The target is a helix-turn-helix domain-containing protein from Cellulomonas.

Target sequence: MNHYASPAGGDKSPQPLISGLEPLLSIETLAEYVGVPVVTIYRWRTEGKGPCATRIGRHLKFALSDVQAWLGTVREAAPGVERAGE

Starting antibody Fv, numbered sequentially along each chain: VH: QVQLVESGAEVKKPGSSVKVSCKASGGTFSSNSISWVRQAPGQGPEWMGGIILAINTQKYAPKFQGRVTITADDFAGTVYMELSSLRSEDTAMYYCAKSLSGSAGFAFGVWGKGTTVTVSS VL: QSVLTQPPSVSAAPGQKVTISCSGSSSNIGYYPVSWYQQLPGTAPKLLIYDDNERPSGIPDRFSGSKSGTSATLGITGLQTGDEADYYCGTRDERFAGSRVFGGGTKLTVL

Structure prediction before any mutation:
């Protein structure tokens, strides 16, 4: 945590500005992080799924905060925990 | 291009721990994904785990979960691997390796020269 | 036992062609791209092929890779005595949350 601040890491409070530069993940880094092939992430994009992205030139970049927010939306409750709206 | 150099060889007793360092130089440290791969004599490589430095996140192979800890010191440009509860079967060459940037398959494009860990009574 | 299966050895004469197979499953080769590594005696592995069929800079085009279904193949043409080495395939495996996995290796002898 020495080179950047994560808005979801050690601090869950909303902030208008993130101290330090937020990492922008390449699609390859995202694929490595979530454990899926890169083509799967492209498929999510065409299906209107996956984390928000920013197109910088010809490359898609993913802010860590957007990846974390998206992970929260696809999270399943642990076995034996009652799910809301299911 | 990034260069990787592991710390020197270690001789350890069963039941102890070893901590190996991997100095990454050249390029931007935080853009690397660094893994630890070991190779016992006469065997194929075996991935132990890795760290995605941009997000300071570790992943471990299930076989090593609970015995291996991977950490980084951004200031020193160094990644560490600590393997605990050593057994003779842990005797191997230990490599750090960098995932190829931009590769869809996360191939290891840069390897250190390796360092030997010998576990004997 | 290795997750990926390779023949233990192959051999061919200088100048000839050899192929090295790597058999996996739908959870690994069938799902993730494959890489190939050369390990000369006493040295670290060296990347030969990534993303199934791409060569890094500095790898001559007599090294090639291909994939069909759950199997991958490394091809080496114009064999040289310096090609004697161990060769490993590698990929990831969905069954282990995307952990990296390797074949057990193939020893190439150039006779």
């Amino acid at each position: 945590m020495n080179h950047y601040a994560s808005p979801a890491g050690g601090d869950k409070s909303p902030q208008p500005l993130i101290s330090g530069l937020e990492p922008l993940l390449s699609i390859e880094t995202l694929a490595e992080y979530v454990g899926v092939p890169v083509v799967t992430i492209y498929r999510w994009r065409t299906e209107g799924k996956g984390p928000c992205a920013t197109r910088i030139g010809r490359h898609l970049k993913f802010a860590l905060s957007d990846v974390q927010a998206w992970l929260g939306t696809v999270r399943e409750a642990a076995p034996g925990v009652e799910r809301a709206g299911e | 291009q990034v260069q990787l150099v592991e710390s020197g060889a270690e001789v350890k007793k069963p039941g102890s721990s070893v901590k190996v360092s991997c100095k990454a130089s050249g390029g931007t440290f935080s853009s690397n994904s660094i893994s630890w791969v070991r190779q016992a004599p006469g065997q194929g490589p075996e991935w132990m785990g890795g760290i995605i430095l941009a997000i300071n996140t570790q992943k471990y192979a299930p076989k090593f979960q609970g015995r291996v800890t991977i950490t980084a010191d951004d200031f020193a440009g160094t990644v560490y691997m600590e393997l605990s509860s050593l057994r003779s079967e842990d005797t191997a060459m230990y490599y750090c390796a960098k995932s190829l940037s931009g590769s869809a398959g996360f191939a290891f494009g840069v390897w250190g020269k390796g360092t030997t860990v010998t576990v004997s009574s | 036992q290795s997750v990926l299966t390779q023949p233990p050895s192959v051999s061919a004469a200088p100048g000839q062609k050899v192929t090295i197979s790597c058999s996996g499953s739908s959870s690994n080769i069938g799902y993730y791209p494959v890489s190939w590594y050369q390990q000369l005696p006493g040295t670290a592995p060296k990347l030969l092929i990534y993303d199934d069929n791409e060569r890094p800079s500095g790898i001559p085009d007599r090294f090639s890779g291909s994939k069909s279904g759950t199997s991958a193949t490394l091809g080496i043409t114009g064999l040289q005595t310096g090609d004697e080495a161990d060769y490993y395939c590698g990929t990831r495996d969905e069954r282990f949350a995307g952990s990296r996995v390797f074949g057990g290796g193939t020893k190439l002898t150039v006779l």

All structures and binding effects described here are computed predictions rather than measurements.

## Mutant 1

Q: What does VH S31D do in CDR-H1?

A: The mutant is expected to bind about as well as the starting design, which remains the baseline. Neither can be placed reliably on the target, so contacts cannot explain the result.

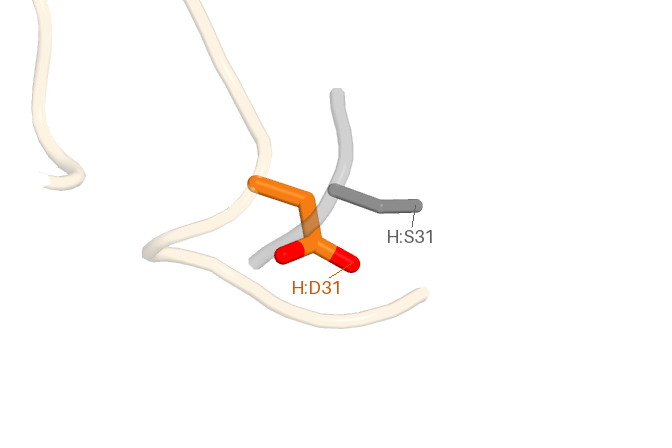
VH S31D, with the old side chain gray and the new one orange; target residues, blue in close-ups, are too distant to appear. Only one of the repeated predictions is pictured each time, with dashes for its possible hydrogen bonds; only those that persist from model to model count as bonds in the text.

## Mutant 2

Q: How does an aromatic ring in CDR-H3, VH S99F, fare?

A: Predicted binding is essentially unchanged, and the mutation is dropped. How the antibody sits on the target is uncertain with either serine or phenylalanine here.

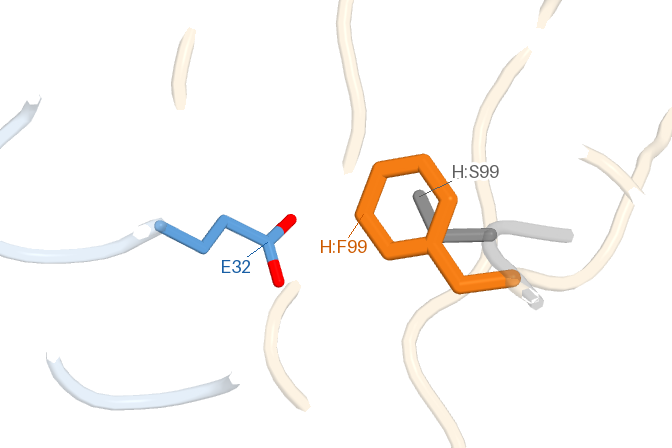
VH S99F near target E32.

## Mutant 3

Q: What happens when VL Y31F is paired with VL R100P?

A: Similar binding is expected, so the baseline stays. Unlike the baseline, this mutant does have a credible modelled position: VL F31 in CDR-L1 rests against target P37, while VL P100 in CDR-L3 makes no lasting contact.

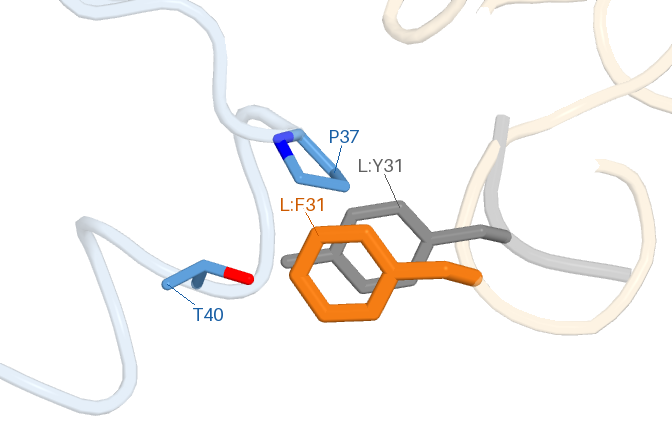
VL Y31F beside target P37 and T40.

## Mutant 4

Q: What comes of combining VH A54I and VH A104S?

A: This mutant is expected to be a stronger binder and becomes the baseline. Where the starting design has no dependable contacts, VH I54 in CDR-H2 now lies against target P23, and VH S104 in CDR-H3 against target V38. The larger hydrophobic side chain plausibly suits the proline ring, but either mutation could supply the gain.

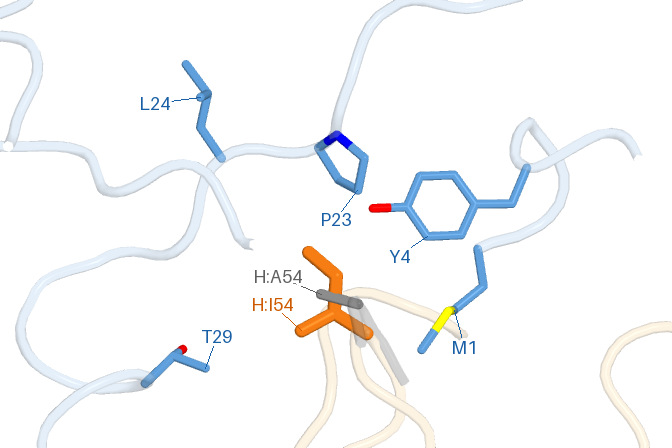
VH A54I among target M1, Y4, P23, L24 and T29.

## Mutant 5

Q: How does a positive charge, VH I54K, compare with that isoleucine?

A: It is expected to make neither a stronger nor a weaker binder, and isoleucine stays. Packing against target P23 gives way to a hydrogen bond with the backbone of target L24, apparently an even trade.

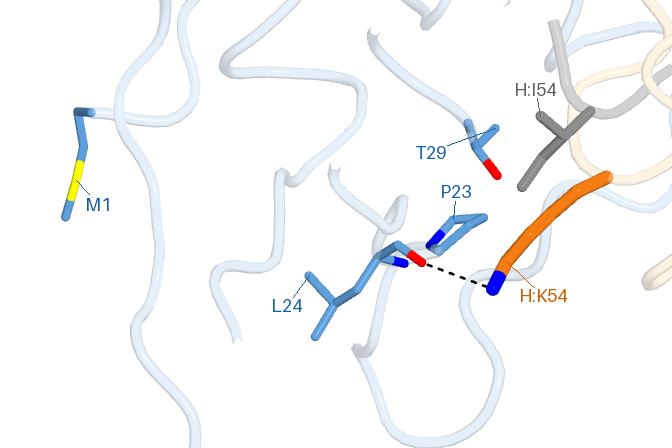
VH I54K with target M1, P23, L24 and T29.

## Mutant 6

Q: What about a flexible hydrophobic residue there, VH I54M?

A: Expected binding is about level with the baseline, which is retained. Methionine keeps the contact with target P23 and also reaches target L25, but the extra nonpolar contact seems to add little.

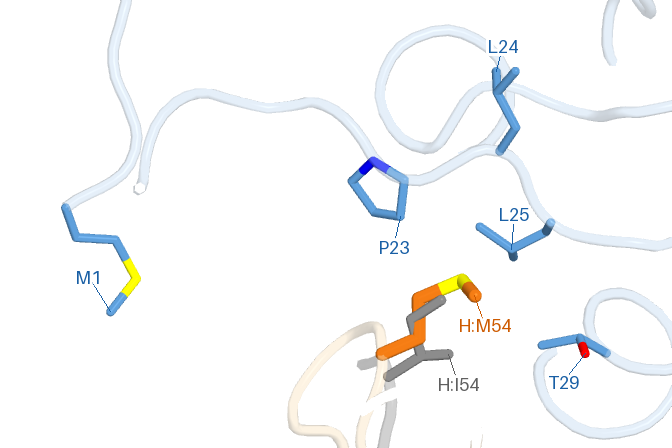
VH I54M with nearby target residues, including P23 and L25.

## Mutant 7

Q: What is the effect of VH S99R in CDR-H3?

A: A stronger binder is expected, and the mutation joins the baseline. Serine only grazes target E32. Arginine forms a salt bridge with it, hydrogen bonds to target T29 and lies against target E28. Its reach and positive charge probably suit this acidic helix, whereas the uncharged bulk of phenylalanine makes no difference in the starting design.

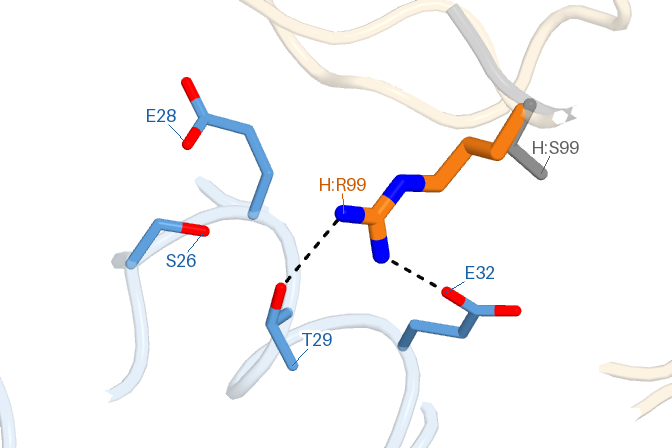
VH S99R beside target S26, E28, T29 and E32.

## Mutant 8

Q: What follows from VL Y31G together with VL R100A?

A: The pair is expected to give a weaker binder and is set aside. Glycine hardly reaches target P37, where the tyrosine packs, and alanine cannot keep the arginine's salt bridge to target E32. VH F106 also loses its packing against target A31, as does VL R92 against target G35. Removing both large side chains may loosen their surroundings, though their shares cannot be separated.

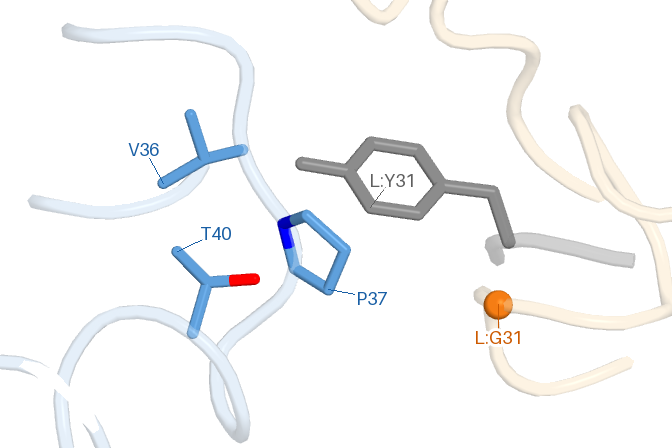
VL Y31G near target V36, P37 and T40.

## Mutant 9

Q: How do the leucines of VL Y32L and VL R100L fare?

A: This is expected to be a much weaker binder, so the baseline stands. VL Y32 hydrogen bonds to the backbone of target G35 and packs against target V36 and P37; leucine keeps only the proline contact. The VL R100 salt bridge to target E32 disappears, as does VH F106 packing against target A31. Leucine may cover the target loop less well than a ring, though both mutations could contribute.

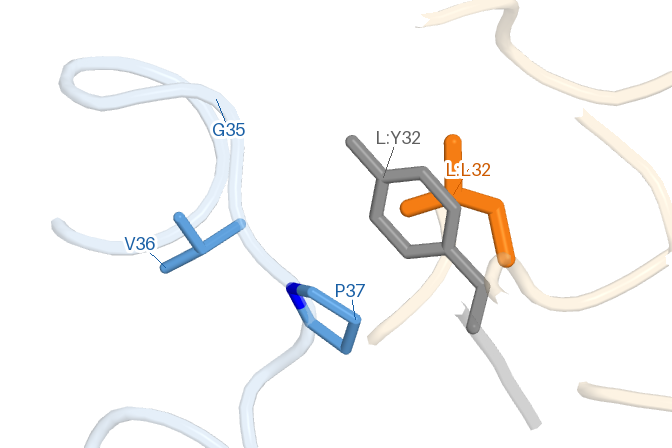
VL Y32L alongside target G35, V36 and P37.

## Mutant 10

Q: What do VH I52L and VL R100K do together?

A: They leave predicted binding about the same and are not kept. In CDR-H2, leucine preserves the packing against target E32 and Y33 and adds T29, while the lysine loses the salt bridge to target E32. VH R99 gains packing against target T29, and VL R92 a hydrogen bond to the target V36 backbone. Meanwhile, VH I55 parts from target L25 and VH F106 from target A31. The salt bridge thus seems dispensable, at least amid these compensations.

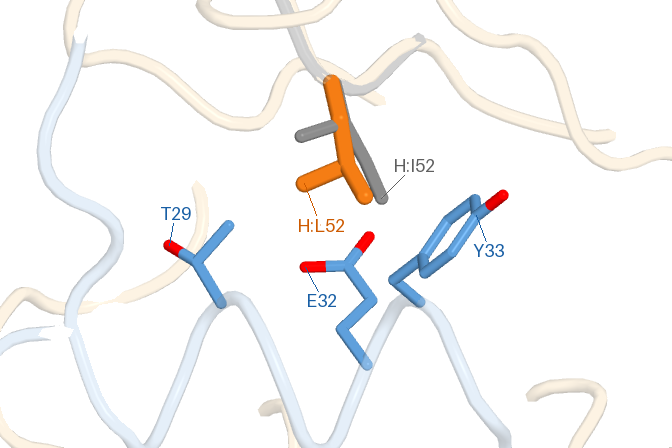
VH I52L near target T29, E32 and Y33, with the old binder overlaid on the new pose.

## Mutant 11

Q: What results from VH S33K plus VL Y32Q?

A: A far weaker binder is expected, and neither mutation is retained. In the baseline, VH S33 in CDR-H1 hydrogen bonds to target E32, and VL Y32 covers the target loop from G35 to P37. The mutant has no reliable placement. Lysine may crowd a site suited to serine, or glutamine may replace the ring poorly, but there are no new contacts to settle this.

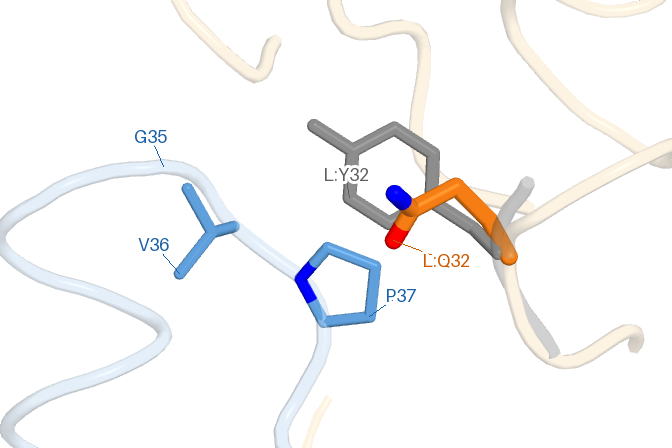
VL Y32Q near target G35, V36 and P37, with the mutant overlaid on the earlier design's pose.

## Mutant 12

Q: What does VL Y32F do on its own?

A: The mutant is expected to be a comparable binder, and tyrosine stays. Phenylalanine gives up the hydrogen bond to the target G35 backbone but packs along target G35, V36 and P37. This suggests that the ring matters more than its hydroxyl, consistent with the paired leucine and glutamine mutants.

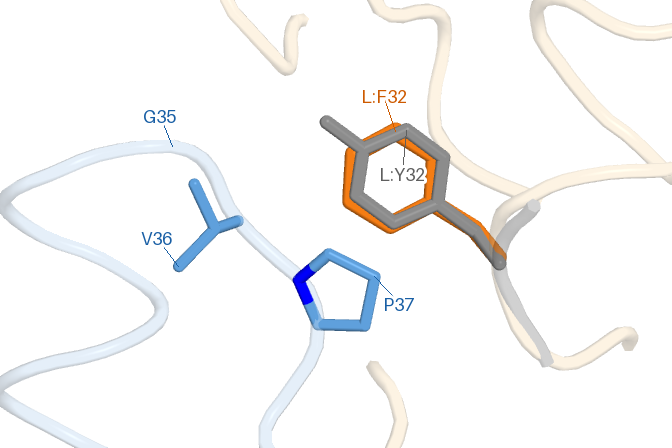
VL Y32F beside target G35, V36 and P37.

## Mutant 13

Q: How does the design respond to VH I54T with VH S104R?

A: It is expected to become a weaker binder, so both are dropped. Threonine loses the isoleucine's contact with target P23. Arginine packs against target V38, where serine only brushes target E28 and V38, and VH F106 gains contact with target E28. Added contacts do not ensure a gain: the small polar threonine, the bulky arginine or both may carry a cost.

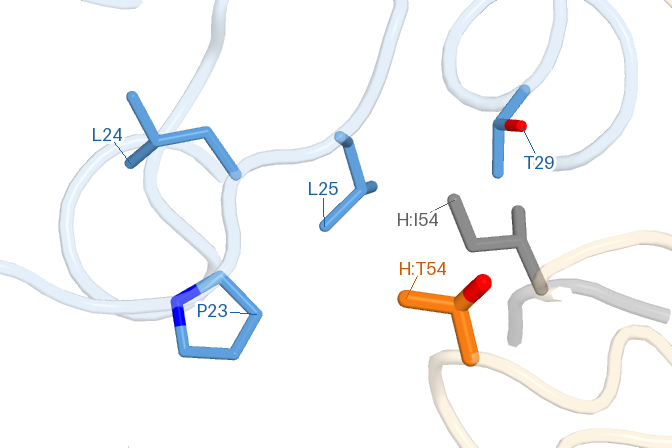
VH I54T with target P23, L24, L25 and T29.

## Mutant 14

Q: What happens with VH I52S and VL A97Q?

A: The result is expected to be a much weaker binder, and the baseline holds. Beforehand, VH I52 sits against target E32 and Y33, and VL A97 in CDR-L3 skims target G35. Afterwards, the binding arrangement is uncertain. Lost hydrophobic packing and crowding by glutamine are both possible causes.

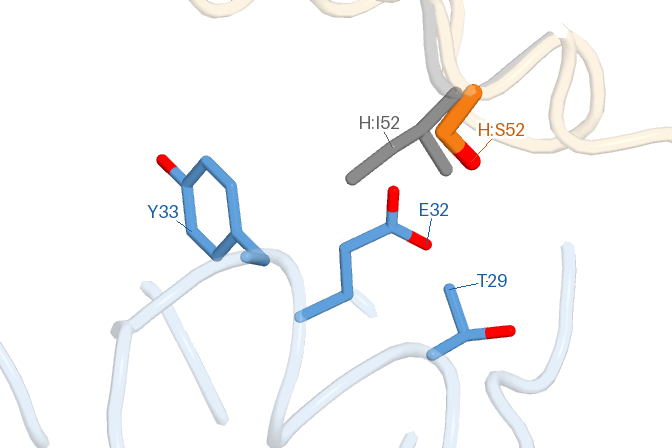
VH I52S near target T29, E32 and Y33, with the mutant superimposed on the earlier design's pose.

## Mutant 15

Q: What do VH S101K and VH F106L do in CDR-H3?

A: Together they are expected to make a much stronger binder, which becomes the baseline. Phenylalanine packs against target A31, E32 and P37, whereas leucine settles against target E28 and E32. VH R99 adds packing against target T29, and VL R92 trades packing against target G35 for a hydrogen bond to the target V36 backbone.

Neither serine nor lysine at VH 101 holds a steady target contact. Leucine may improve the fit and lysine may attract the acidic helix from a distance, but neither is tested alone.

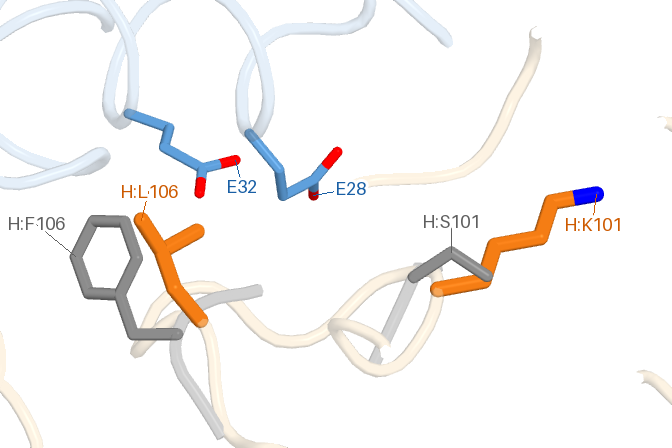
VH F106L and VH S101K with target E28 and E32, the old binder overlaid on the new pose.

## Mutant 16

Q: Does the added methyl group of VH S104T matter?

A: Little change in binding is expected, and serine remains. Both side chains rest against target V38, so the methyl appears to be tolerated without adding anything useful.

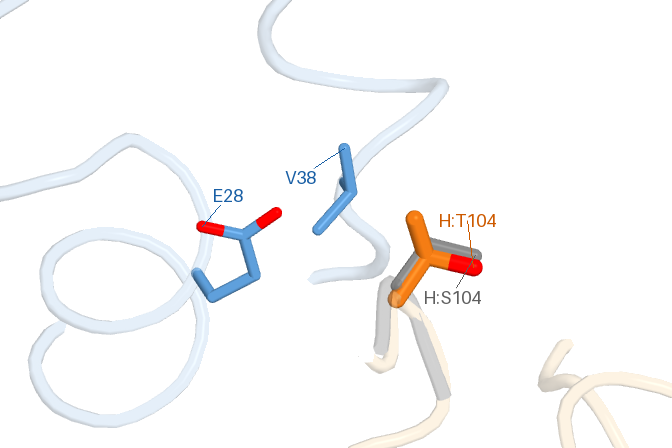
VH S104T near target E28 and V38.

## Mutant 17

Q: What is the outcome of VH S30D with VL G98K?

A: This mutant is expected to be a far weaker binder and is discarded. Aspartate loses the serine's faint contact with target L17. Lysine packs against target G35 and hydrogen bonds to its backbone, where glycine makes only glancing contact.

The antibody also shifts. VH K59 gains a hydrogen bond to the target E32 backbone, and the VH G102 backbone bonds to target E28. However, VH S104 leaves target V38, and VH L106 leaves target E28 and E32. Making room for lysine may displace this CDR-H3 packing, although aspartate could also contribute.

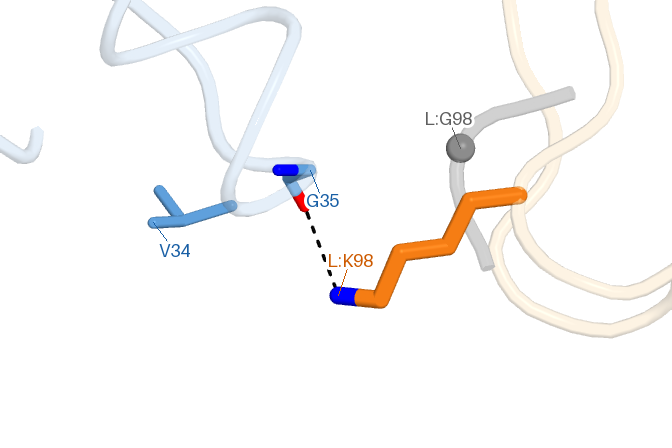
VL G98K beside target V34 and G35, with the old binder superimposed on the new pose.

## Mutant 18

Q: How does the shorter side chain of VH I54V compare?

A: An about equally strong binder is expected, and isoleucine is kept. In this baseline, VH I54 packs against target P23 and shares a backbone-to-backbone hydrogen bond with target L17. Valine merely brushes target P23 and T29, so the contacts do not explain the even result.

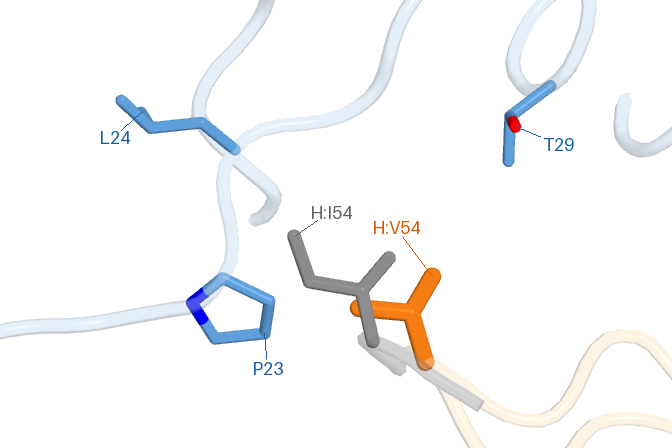
VH I54V with target P23, L24 and T29.

## The resulting design

The best design overall is mutant 15, expected to be a much stronger binder than the start, with a confidently modelled interface. It carries VH A54I, S99R, S101K, A104S and F106L, and an unchanged VL.

Final sequence: VH: QVQLVESGAEVKKPGSSVKVSCKASGGTFSSNSISWVRQAPGQGPEWMGGIILIINTQKYAPKFQGRVTITADDFAGTVYMELSSLRSEDTAMYYCAKRLKGSSGLAFGVWGKGTTVTVSS VL: QSVLTQPPSVSAAPGQKVTISCSGSSSNIGYYPVSWYQQLPGTAPKLLIYDDNERPSGIPDRFSGSKSGTSATLGITGLQTGDEADYYCGTRDERFAGSRVFGGGTKLTVL

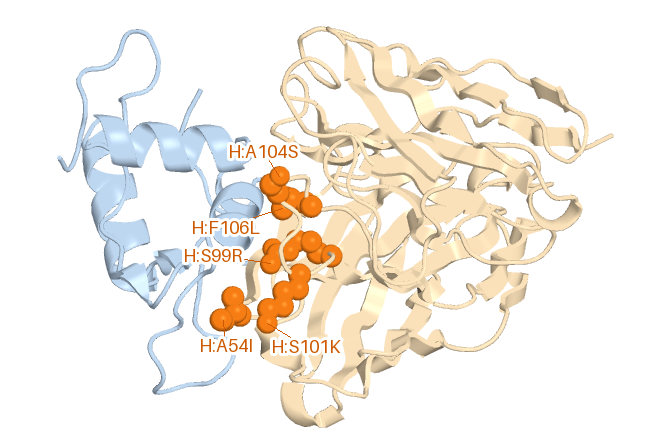
The whole final complex, with the target pale blue, the binder pale orange and side chains that differ from the start as orange spheres.

## What the target wants from a binder

The predictions favor positive charge and hydrogen bonding at the target helix bearing E28, T29 and E32. Arginine at VH 99 has the clearest support, while VH S33 and VL R100 also engage target E32. Leucine at VH 106 and lysine at VH 101 are favored as a pair.

In CDR-H2, the models favor hydrophobic packing: isoleucine or leucine at VH 52 against target E32 and Y33, and the unvaried VH I55 against target P14, L25, Y33 and L64. VH 54 is more tolerant, accepting isoleucine, methionine, valine or lysine. Along target G35 to P37, they favor aromatic rings at VL 31 and 32 and hydrogen bonding from VL R92 to the target backbone. Serine or threonine at VH 104 suits target V38.

The changes to avoid all come from paired mutations, so individual blame is uncertain. The predictions disfavor removing the CDR-L1 rings along with VL R100, putting small polar residues at VH 52 or 54, and introducing long side chains at VH 33, VH 104, VL 97 or VL 98.